The target was a FAS1 domain-containing protein from Betaproteobacteria: MNTPDNDIVVNAANSPHFTTYSNALRAAGLESAYKGTGPFTVFAPTNDAFEKLPDGALNALLKDKAKLASVLNFHATRGAIYASEMRSHELPSLQGEALAITRSGTDLDTGFSVNGANGSKKEIEASNGIIHGIDTVMMPKG

The starting antibody Fv had heavy (HC) and light (LC) chains, each numbered sequentially: VH: EVQLVESGGGLVQPGGSLRLSCAASGFTFSEYSMNWVRQAPGKGLEWVGFIRVSSKFTTTEYSTSVKGRFTISRDNSKNTLYLQMNSLRAEDTAVYYCARAGGQLVLEFWGQGTLVTVSS VL: DIQMTQSPSSLSASVGDRVTITCRASSSVSSLHWYQQKPGKAPKLLIYDTSSLQSGVPSRFSGSGSGTDYTLTISSLQPEDFATYYCQQGDIYTATFGQGTKLEIK

Predicted starting complex, target first:
Amino acid sequence: MNTPDNDIVVNAANSPHFTTYSNALRAAGLESAYKGTGPFTVFAPTNDAFEKLPDGALNALLKDKAKLASVLNFHATRGAIYASEMRSHELPSLQGEALAITRSGTDLDTGFSVNGANGSKKEIEASNGIIHGIDTVMMPKG
Amino acid sequence: EVQLVESGGGLVQPGGSLRLSCAASGFTFSEYSMNWVRQAPGKGLEWVGFIRVSSKFTTTEYSTSVKGRFTISRDNSKNTLYLQMNSLRAEDTAVYYCARAGGQLVLEFWGQGTLVTVSS
Amino acid sequence: DIQMTQSPSSLSASVGDRVTITCRASSSVSSLHWYQQKPGKAPKLLIYDTSSLQSGVPSRFSGSGSGTDYTLTISSLQPEDFATYYCQQGDIYTATFGQGTKLEIK
């Protein structure tokens, strides 16, 4: 069950849309880090976003713990950022490479994107951060 | 139609206190950051501060000119933004506007303002 | 803290003139907004995100810029354009206005 009293890890695990993301956090050994004090904002790929990866790519990531951790940390930044607060700006990811937020228009109906991945207009608030779903897995260069 | 209506302005002595209200309608109030902006007579616009969406990580930020003296709050059940002003000074004399922030902190919708006069 | 400096502070111009108002930020910003204010009225959004016209704003208004330097242009002044203009930057946490540019009829 998704509630503001649960951390990001629990809320992702309880969501039917983020089960692959939740499994990836566990496989990368990042659960304890994302249960930390925060606040964090995570741009979590949906299960559909993971299905867009080339055949075998997800399995290869799951077998490479260091690479998977880097990819997952690329999906997160410090701070609690609500959808209504997003603006066209760059943010540092926890991995280190930048997250380029893009937003057209002035209201929530226009949505946002991050590094070309389209975000949902819905958000999940957690005890230590905020989860935003995205429709594509983002890959860092490094 | 988005509407913002400020109230609570008036004459107050230096050192006094006053609470302003901003009644909001025509949008989902709880989803938006809300701002206070003031304008002293004959002067430019000065951002006073804002309050983030009402949630677990709701925070406020203030300009240095009012920090420690002013408090912004909101009541989402009443669609109302508040500005509590304490330890008022003559330089706080201004028309006070509430404004809804959109993405990129653009202030798309403004109220018509309420006048606060701080004078002996 | 980002400081926003507008130039000029005031100017006089005639109907039909082309007018340019600049706004300089003390450090780089990603976008900037412009407001028009007439006496006794609340400010009105003209341009958001540097160059996007707000609905209902005439096409004679345009905005441009990047980094620290931003410009509002009115290509052919109309009588209703005489007002005070403000630039404003906003990040996640703060908003900062320029000091304003008063545009008066010559």
């Amino acid at each position: 069950m998704n509630t503001p009293d649960n951390d990001i890890v629990v809320n992702a695990a309880n969501s039917p849309h983020f089960t692959t993301y939740s499994n990836a956090l566990r496989a990368a050994g990042l659960e304890s880090a994302y249960k930390g004090t925060g606040p964090f904002t995570v741009f979590a790929p949906t299960n559909d976003a993971f299905e867009k990866l080339p055949d075998g790519a997800l399995n290869a990531l799951l077998k490479d713990k260091a690479k998977l951790a880097s990819v997952l940390n690329f999906h997160a930044t410090r701070g609690a950022i609500y959808a209504s607060e997003m603006r066209s700006h760059e943010l540092p990811s926890l991995q280190g490479e930048a997250l380029a937020i893009t937003r057209s228009g002035t209201d929530l109906d226009t949505g946002f994107s991050v590094n070309g991945a389209n975000g949902s207009k819905k958000e999940i608030e957690a005890s230590n951060g905020i989860i935003h779903g995205i429709d594509t897995v983002m890959m860092p260069k490094g | 139609e988005v509407q913002l209506v400020e109230s609570g302005g008036g004459l107050v002595q230096p050192g006094g206190s006053l609470r302003l209200s901003c009644a909001a309608s025509g949008f989902t109030f709880s989803e938006y950051s809300m701002n206070w902006v003031r304008q002293a007579p004959g002067k430019g616009l000065e951002w006073v501060g804002f309050i983030r969406v009402s949630s677990k990580f709701t925070t406020t930020e203030y300009s240095t000119s009012v920090k420690g003296r002013f408090t912004i709050s909101r009541d989402n059940s009443k669609n109302t933004l508040y500005l509590q002003m304490n330890s008022l000074r003559a330089e706080d004399t201004a028309v006070y506007y509430c404004a809804r922030a959109g993405g990129q902190l653009v202030l798309e919708f403004w109220g018509q303002g309420t006048l606060v006069t701080v004078s002996s | 803290d980002i400081q926003m400096t507008q130039s000029p502070s005031s100017l006089s111009a005639s109907v039909g003139d082309r007018v340019t108002i600049t706004c300089r930020a003390s450090s780089s910003v990603s976008s900037l907004h412009w407001y028009q204010q007439k006496p006794g009225k609340a400010p009105k959004l003209l341009i958001y995100d540097t160059s996007s016209l707000q609905s209902g704003v005439p096409s004679r208004f345009s905005g441009s810029g990047s980094g620290t330097d931003y410009t509002l242009t009115i290509s052919s002044l109309q009588p209703e354009d005489f007002a005070t203009y403000y630039c404003q930057q906003g990040d996640i946490y703060t908003a900062t206005f320029g000091q304003g540019t008063k545009l008066e009829i010559k």

All structures and binding changes were computational predictions, not measurements.

HC p.Gly102Phe, in CDR-H3, gave a better predicted binder than the starting Fv. The starting design could not be placed reliably on the target, whereas the new ring packed against target Arg87, Arg103 and Thr106. A flat aromatic face probably offered these side chains a surface that glycine lacked. This mutant became the current lead.

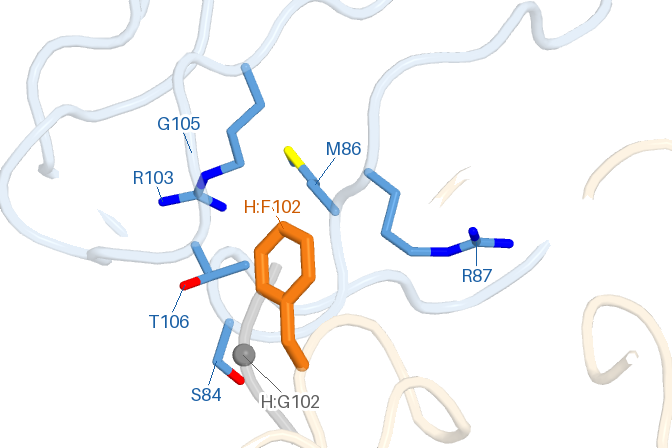
HC p.Gly102Phe, with the old residue in gray, the new in orange and target residues, including Arg87, Arg103 and Thr106, in blue. These views use one predicted model apiece and draw its polar contacts as dashes; the discussion ignores those that don't recur across predictions.

Combining HC p.Phe102Gln with LC p.Gln54Asp produced a far poorer predicted binder. HC Phe102 had packed on the target while LC Gln54, in CDR-L2, had only grazed target Thr106. The mutant had no dependable pose, and the effects of the two replacements could not be separated.

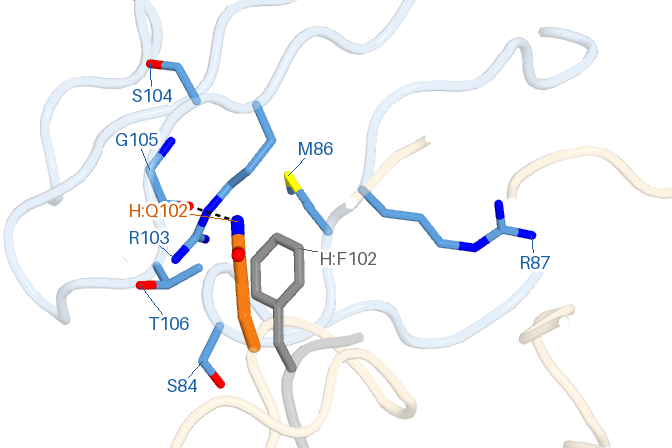
HC p.Phe102Gln beside target Arg87, Arg103 and Thr106.

With HC p.Phe102Ala, the Fv was a poorer predicted binder than the current lead. No convincing complex emerged, presumably because a methyl group could not cover the surface formed by target Arg87, Arg103 and Thr106.

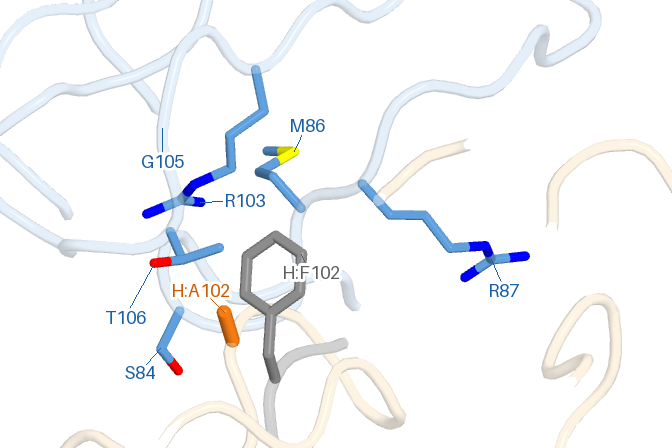
HC p.Phe102Ala near target Arg87, Arg103 and Thr106.

The HC p.Phe102Leu mutant was a much poorer predicted binder. The ring's packing gave way to an uncertain placement. Leucine is hydrophobic but branched, so hydrophobicity alone seemed insufficient at this site.

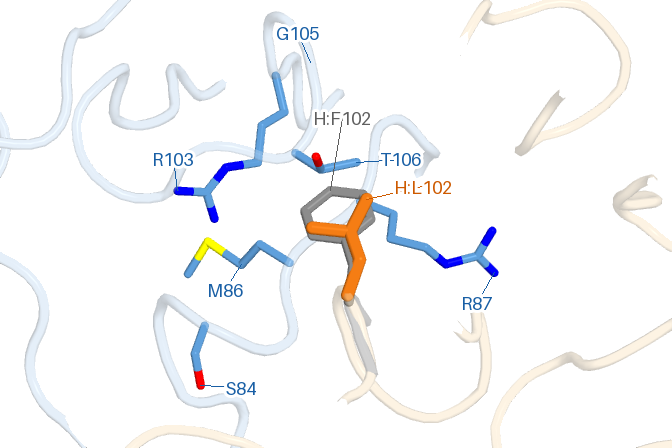
HC p.Phe102Leu, overlaid on the current lead's pose, with target Arg87, Arg103 and Thr106.

In CDR-H1, HC p.Glu31Lys yielded a better predicted binder. Lysine kept the backbone hydrogen bond to target Ser84, and added packing on target Leu108 and a salt bridge with target Glu123. A long, positive side chain plausibly suited these neighbors better than an acid. Elsewhere, HC Phe57 gained packing on target Tyr82, and HC Gly103 formed a backbone-to-backbone hydrogen bond with target Ser84. The replacement joined HC Phe102 in the current lead.

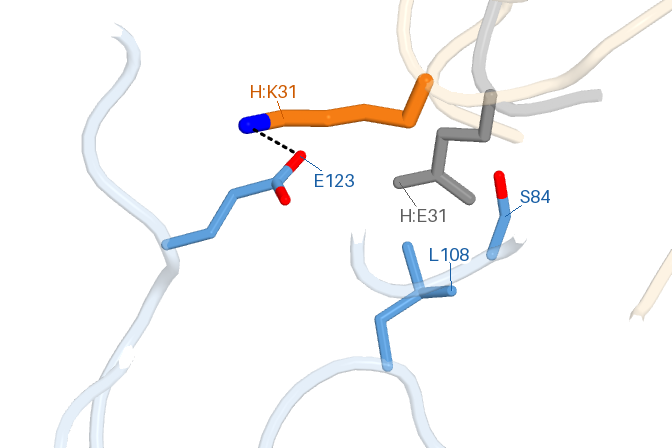
HC p.Glu31Lys with target Ser84, Leu108 and Glu123.

Introduced alone into this background, HC p.Phe102Gln made a far poorer predicted binder. The phenylalanine had rested on target Arg103 and Thr106, but the mutant could not be positioned with confidence. A flexible polar amide was apparently no substitute for the ring, even with the LC unchanged.

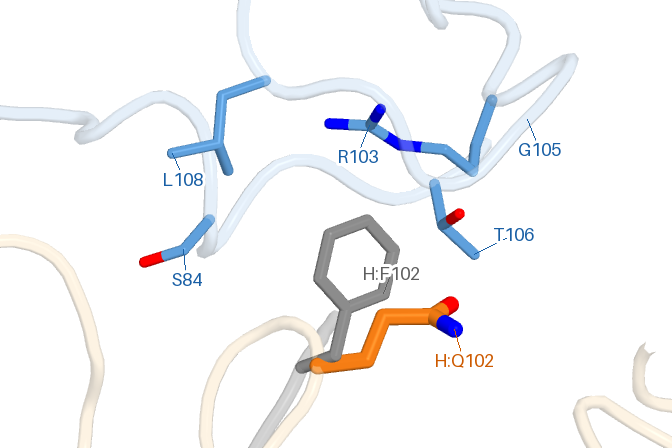
HC p.Phe102Gln, superimposed on the current lead's pose, with target Arg103 and Thr106.

HC p.Ser33Arg, in CDR-H1, gave a comparable predicted binder and was not carried forward. Like serine, arginine only brushed target Ser84 and Glu85, so its charge found no salt bridge despite the nearby acid. HC Phe102 lost its packing on target Arg103, with no evident net cost.

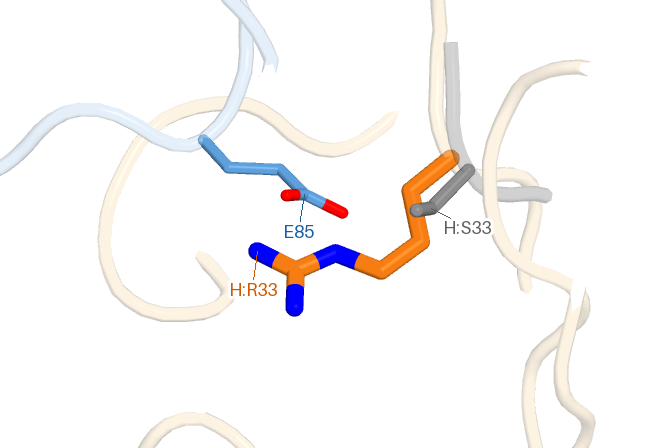
HC p.Ser33Arg beside target Glu85.

A much poorer predicted binder resulted from HC p.Tyr32Asp. This CDR-H1 tyrosine had packed against target Ser84 and Leu108, whereas the mutant lacked a reliable binding mode. A short, charged side chain was probably ill suited to lying against leucine.

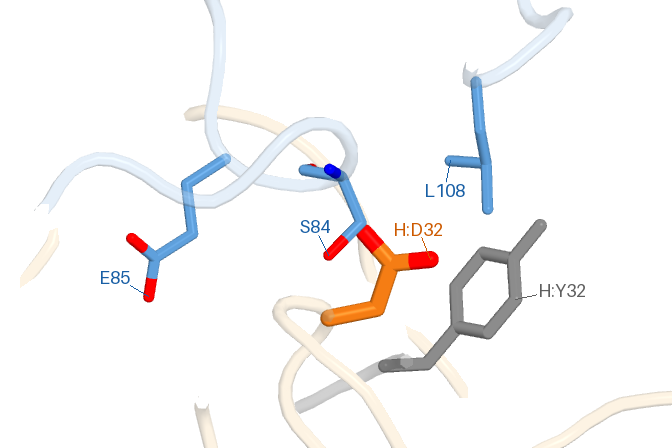
HC p.Tyr32Asp, laid onto the current lead's pose, with target Ser84, Glu85 and Leu108.

HC p.Phe102Met left the Fv a far poorer predicted binder. No trustworthy pose succeeded the packing on target Arg103 and Thr106. Methionine is nonpolar and fairly large, which again suggested that the ring's flat, rigid shape mattered.

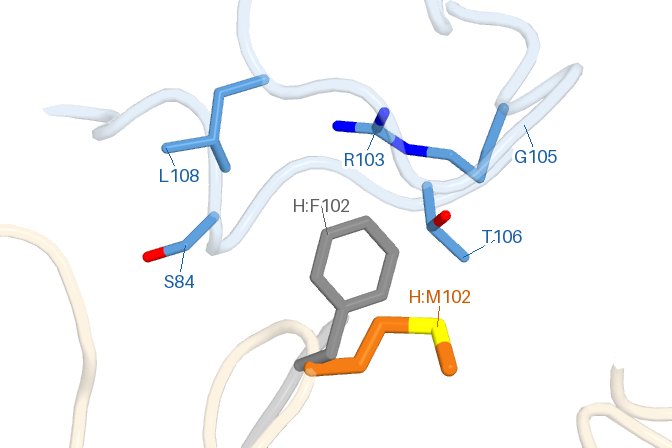
HC p.Phe102Met, overlaid on the current lead's pose, with target Arg103 and Thr106.

The CDR-H2 mutant HC p.Arg52Tyr was a much poorer predicted binder. Arginine had hydrogen-bonded to the backbone of target Ala80, packed on target Tyr82 and formed a salt bridge with target Glu85. With tyrosine the placement became uncertain, perhaps because a neutral ring could not reproduce that combination of reach and charge.

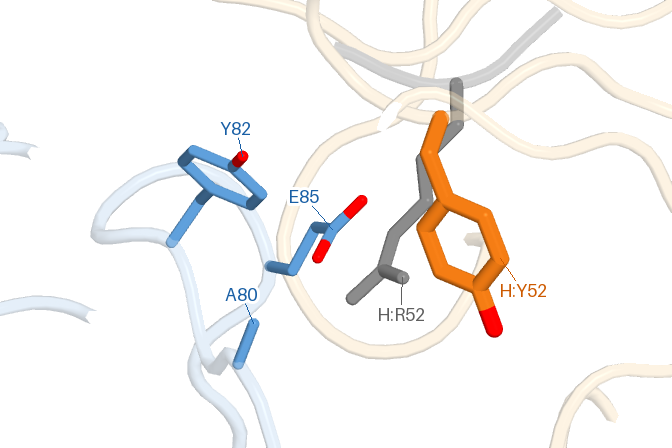
HC p.Arg52Tyr with target Ala80, Tyr82 and Glu85.

Together, HC p.Ser54Gly and HC p.Glu108Ser produced a far better predicted binder. In CDR-H2, Ser54 had hydrogen-bonded to target Tyr82 and Glu125 and packed on that tyrosine, whereas glycine only skimmed them. In CDR-H3, Ser108 packed on target Thr106, which the glutamate had scarcely contacted. Elsewhere, HC Tyr32 gained a hydrogen bond to the backbone of target Leu108, HC Val53 packed on target Glu85, and the HC Ser55 backbone hydrogen-bonded to target Glu125. The smaller residues may have let the loops settle closer, although neither replacement could be credited alone. Both entered the current lead.

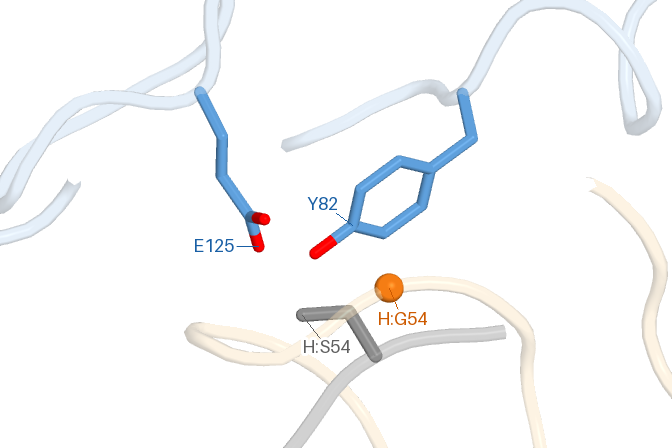
HC p.Ser54Gly beside target Tyr82 and Glu125.

Pairing HC p.Phe102Asp with the framework replacement LC p.Tyr48Asn gave a far poorer predicted binder. HC Phe102 had by then packed against target Ser84, Arg103 and Gly105 through Leu108, but aspartate merely grazed Ser84. LC Tyr48 had lain on target Gly105 and Thr106 and hydrogen-bonded to the Gly105 backbone, while asparagine made no persistent contact. Target Thr106 also lost its packing with HC Ser108 and LC Gln54, and its hydrogen bond with the latter. Removing both rings seemed to release this target loop, though the share of each was unresolved.

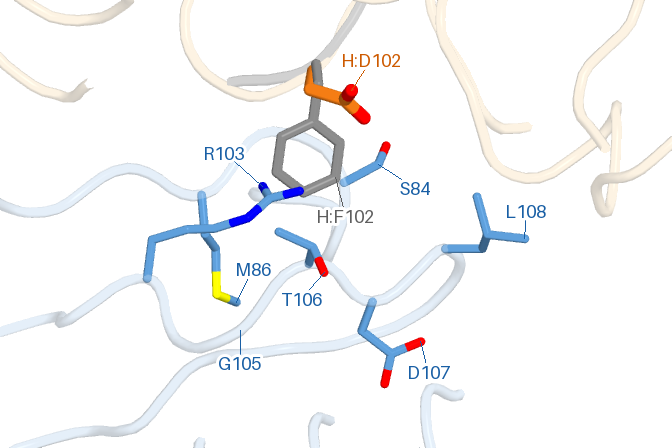
HC p.Phe102Asp with target Ser84, Arg103 and Gly105 through Leu108.

HC p.Arg52His turned the current lead into a much poorer predicted binder. Arginine had engaged target Ala80, Tyr82 and Glu85, whereas no credible pose was found with histidine. Shorter and mostly uncharged, histidine probably shared tyrosine's inability to supply the salt bridge.

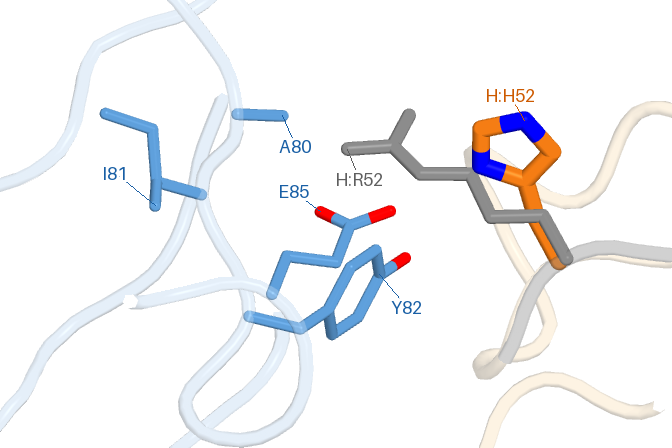
HC p.Arg52His near target Ala80, Tyr82 and Glu85.

The HC p.Tyr32Ala mutant was a far poorer predicted binder. Alanine still packed on target Leu108, but lost the hydrogen bond to its backbone and the packing on target Ser84 and Asp107. Although HC Arg100 gained packing on target Leu108, HC Lys31 and Phe102 lost theirs, and Phe102 also came off target Ser84. The tyrosine thus appeared to support its neighbors' contacts as well as making its own.

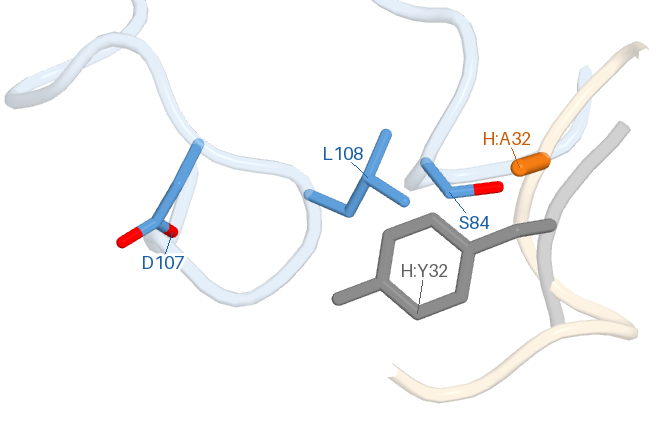
HC p.Tyr32Ala with target Ser84, Asp107 and Leu108.

The best design overall, a far better predicted binder than the start and one with a confidently modelled interface, carried HC p.Glu31Lys, p.Ser54Gly, p.Gly102Phe and p.Glu108Ser: VH: EVQLVESGGGLVQPGGSLRLSCAASGFTFSKYSMNWVRQAPGKGLEWVGFIRVGSKFTTTEYSTSVKGRFTISRDNSKNTLYLQMNSLRAEDTAVYYCARAFGQLVLSFWGQGTLVTVSS VL: DIQMTQSPSSLSASVGDRVTITCRASSSVSSLHWYQQKPGKAPKLLIYDTSSLQSGVPSRFSGSGSGTDYTLTISSLQPEDFATYYCQQGDIYTATFGQGTKLEIK

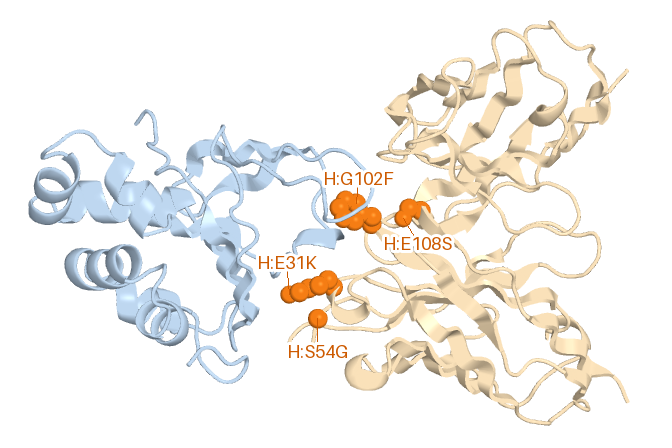
The whole final complex, with the target in pale blue, the Fv in pale orange and side chains differing from the start as orange spheres.

The predictions favored aromatic side chains against target Ser84 and the Arg103 to Leu108 loop: phenylalanine at HC 102 and tyrosine at HC 32, with LC Tyr48 alongside, though it was never changed alone. They also favored arginine at HC 52, facing target Ala80, Tyr82 and Glu85. Lysine was preferred to glutamate at HC 31, although its salt bridge was absent from the final interface, and small residues at HC 54 and 108 were favored as a pair. HC Lys56, paired with target Asp5, and HC Phe57, packed around target Tyr82, extended the interface but were not varied. The predictions argued against aliphatic or polar substitutes for HC Phe102, small or acidic residues at HC 32, and tyrosine or histidine in place of HC Arg52.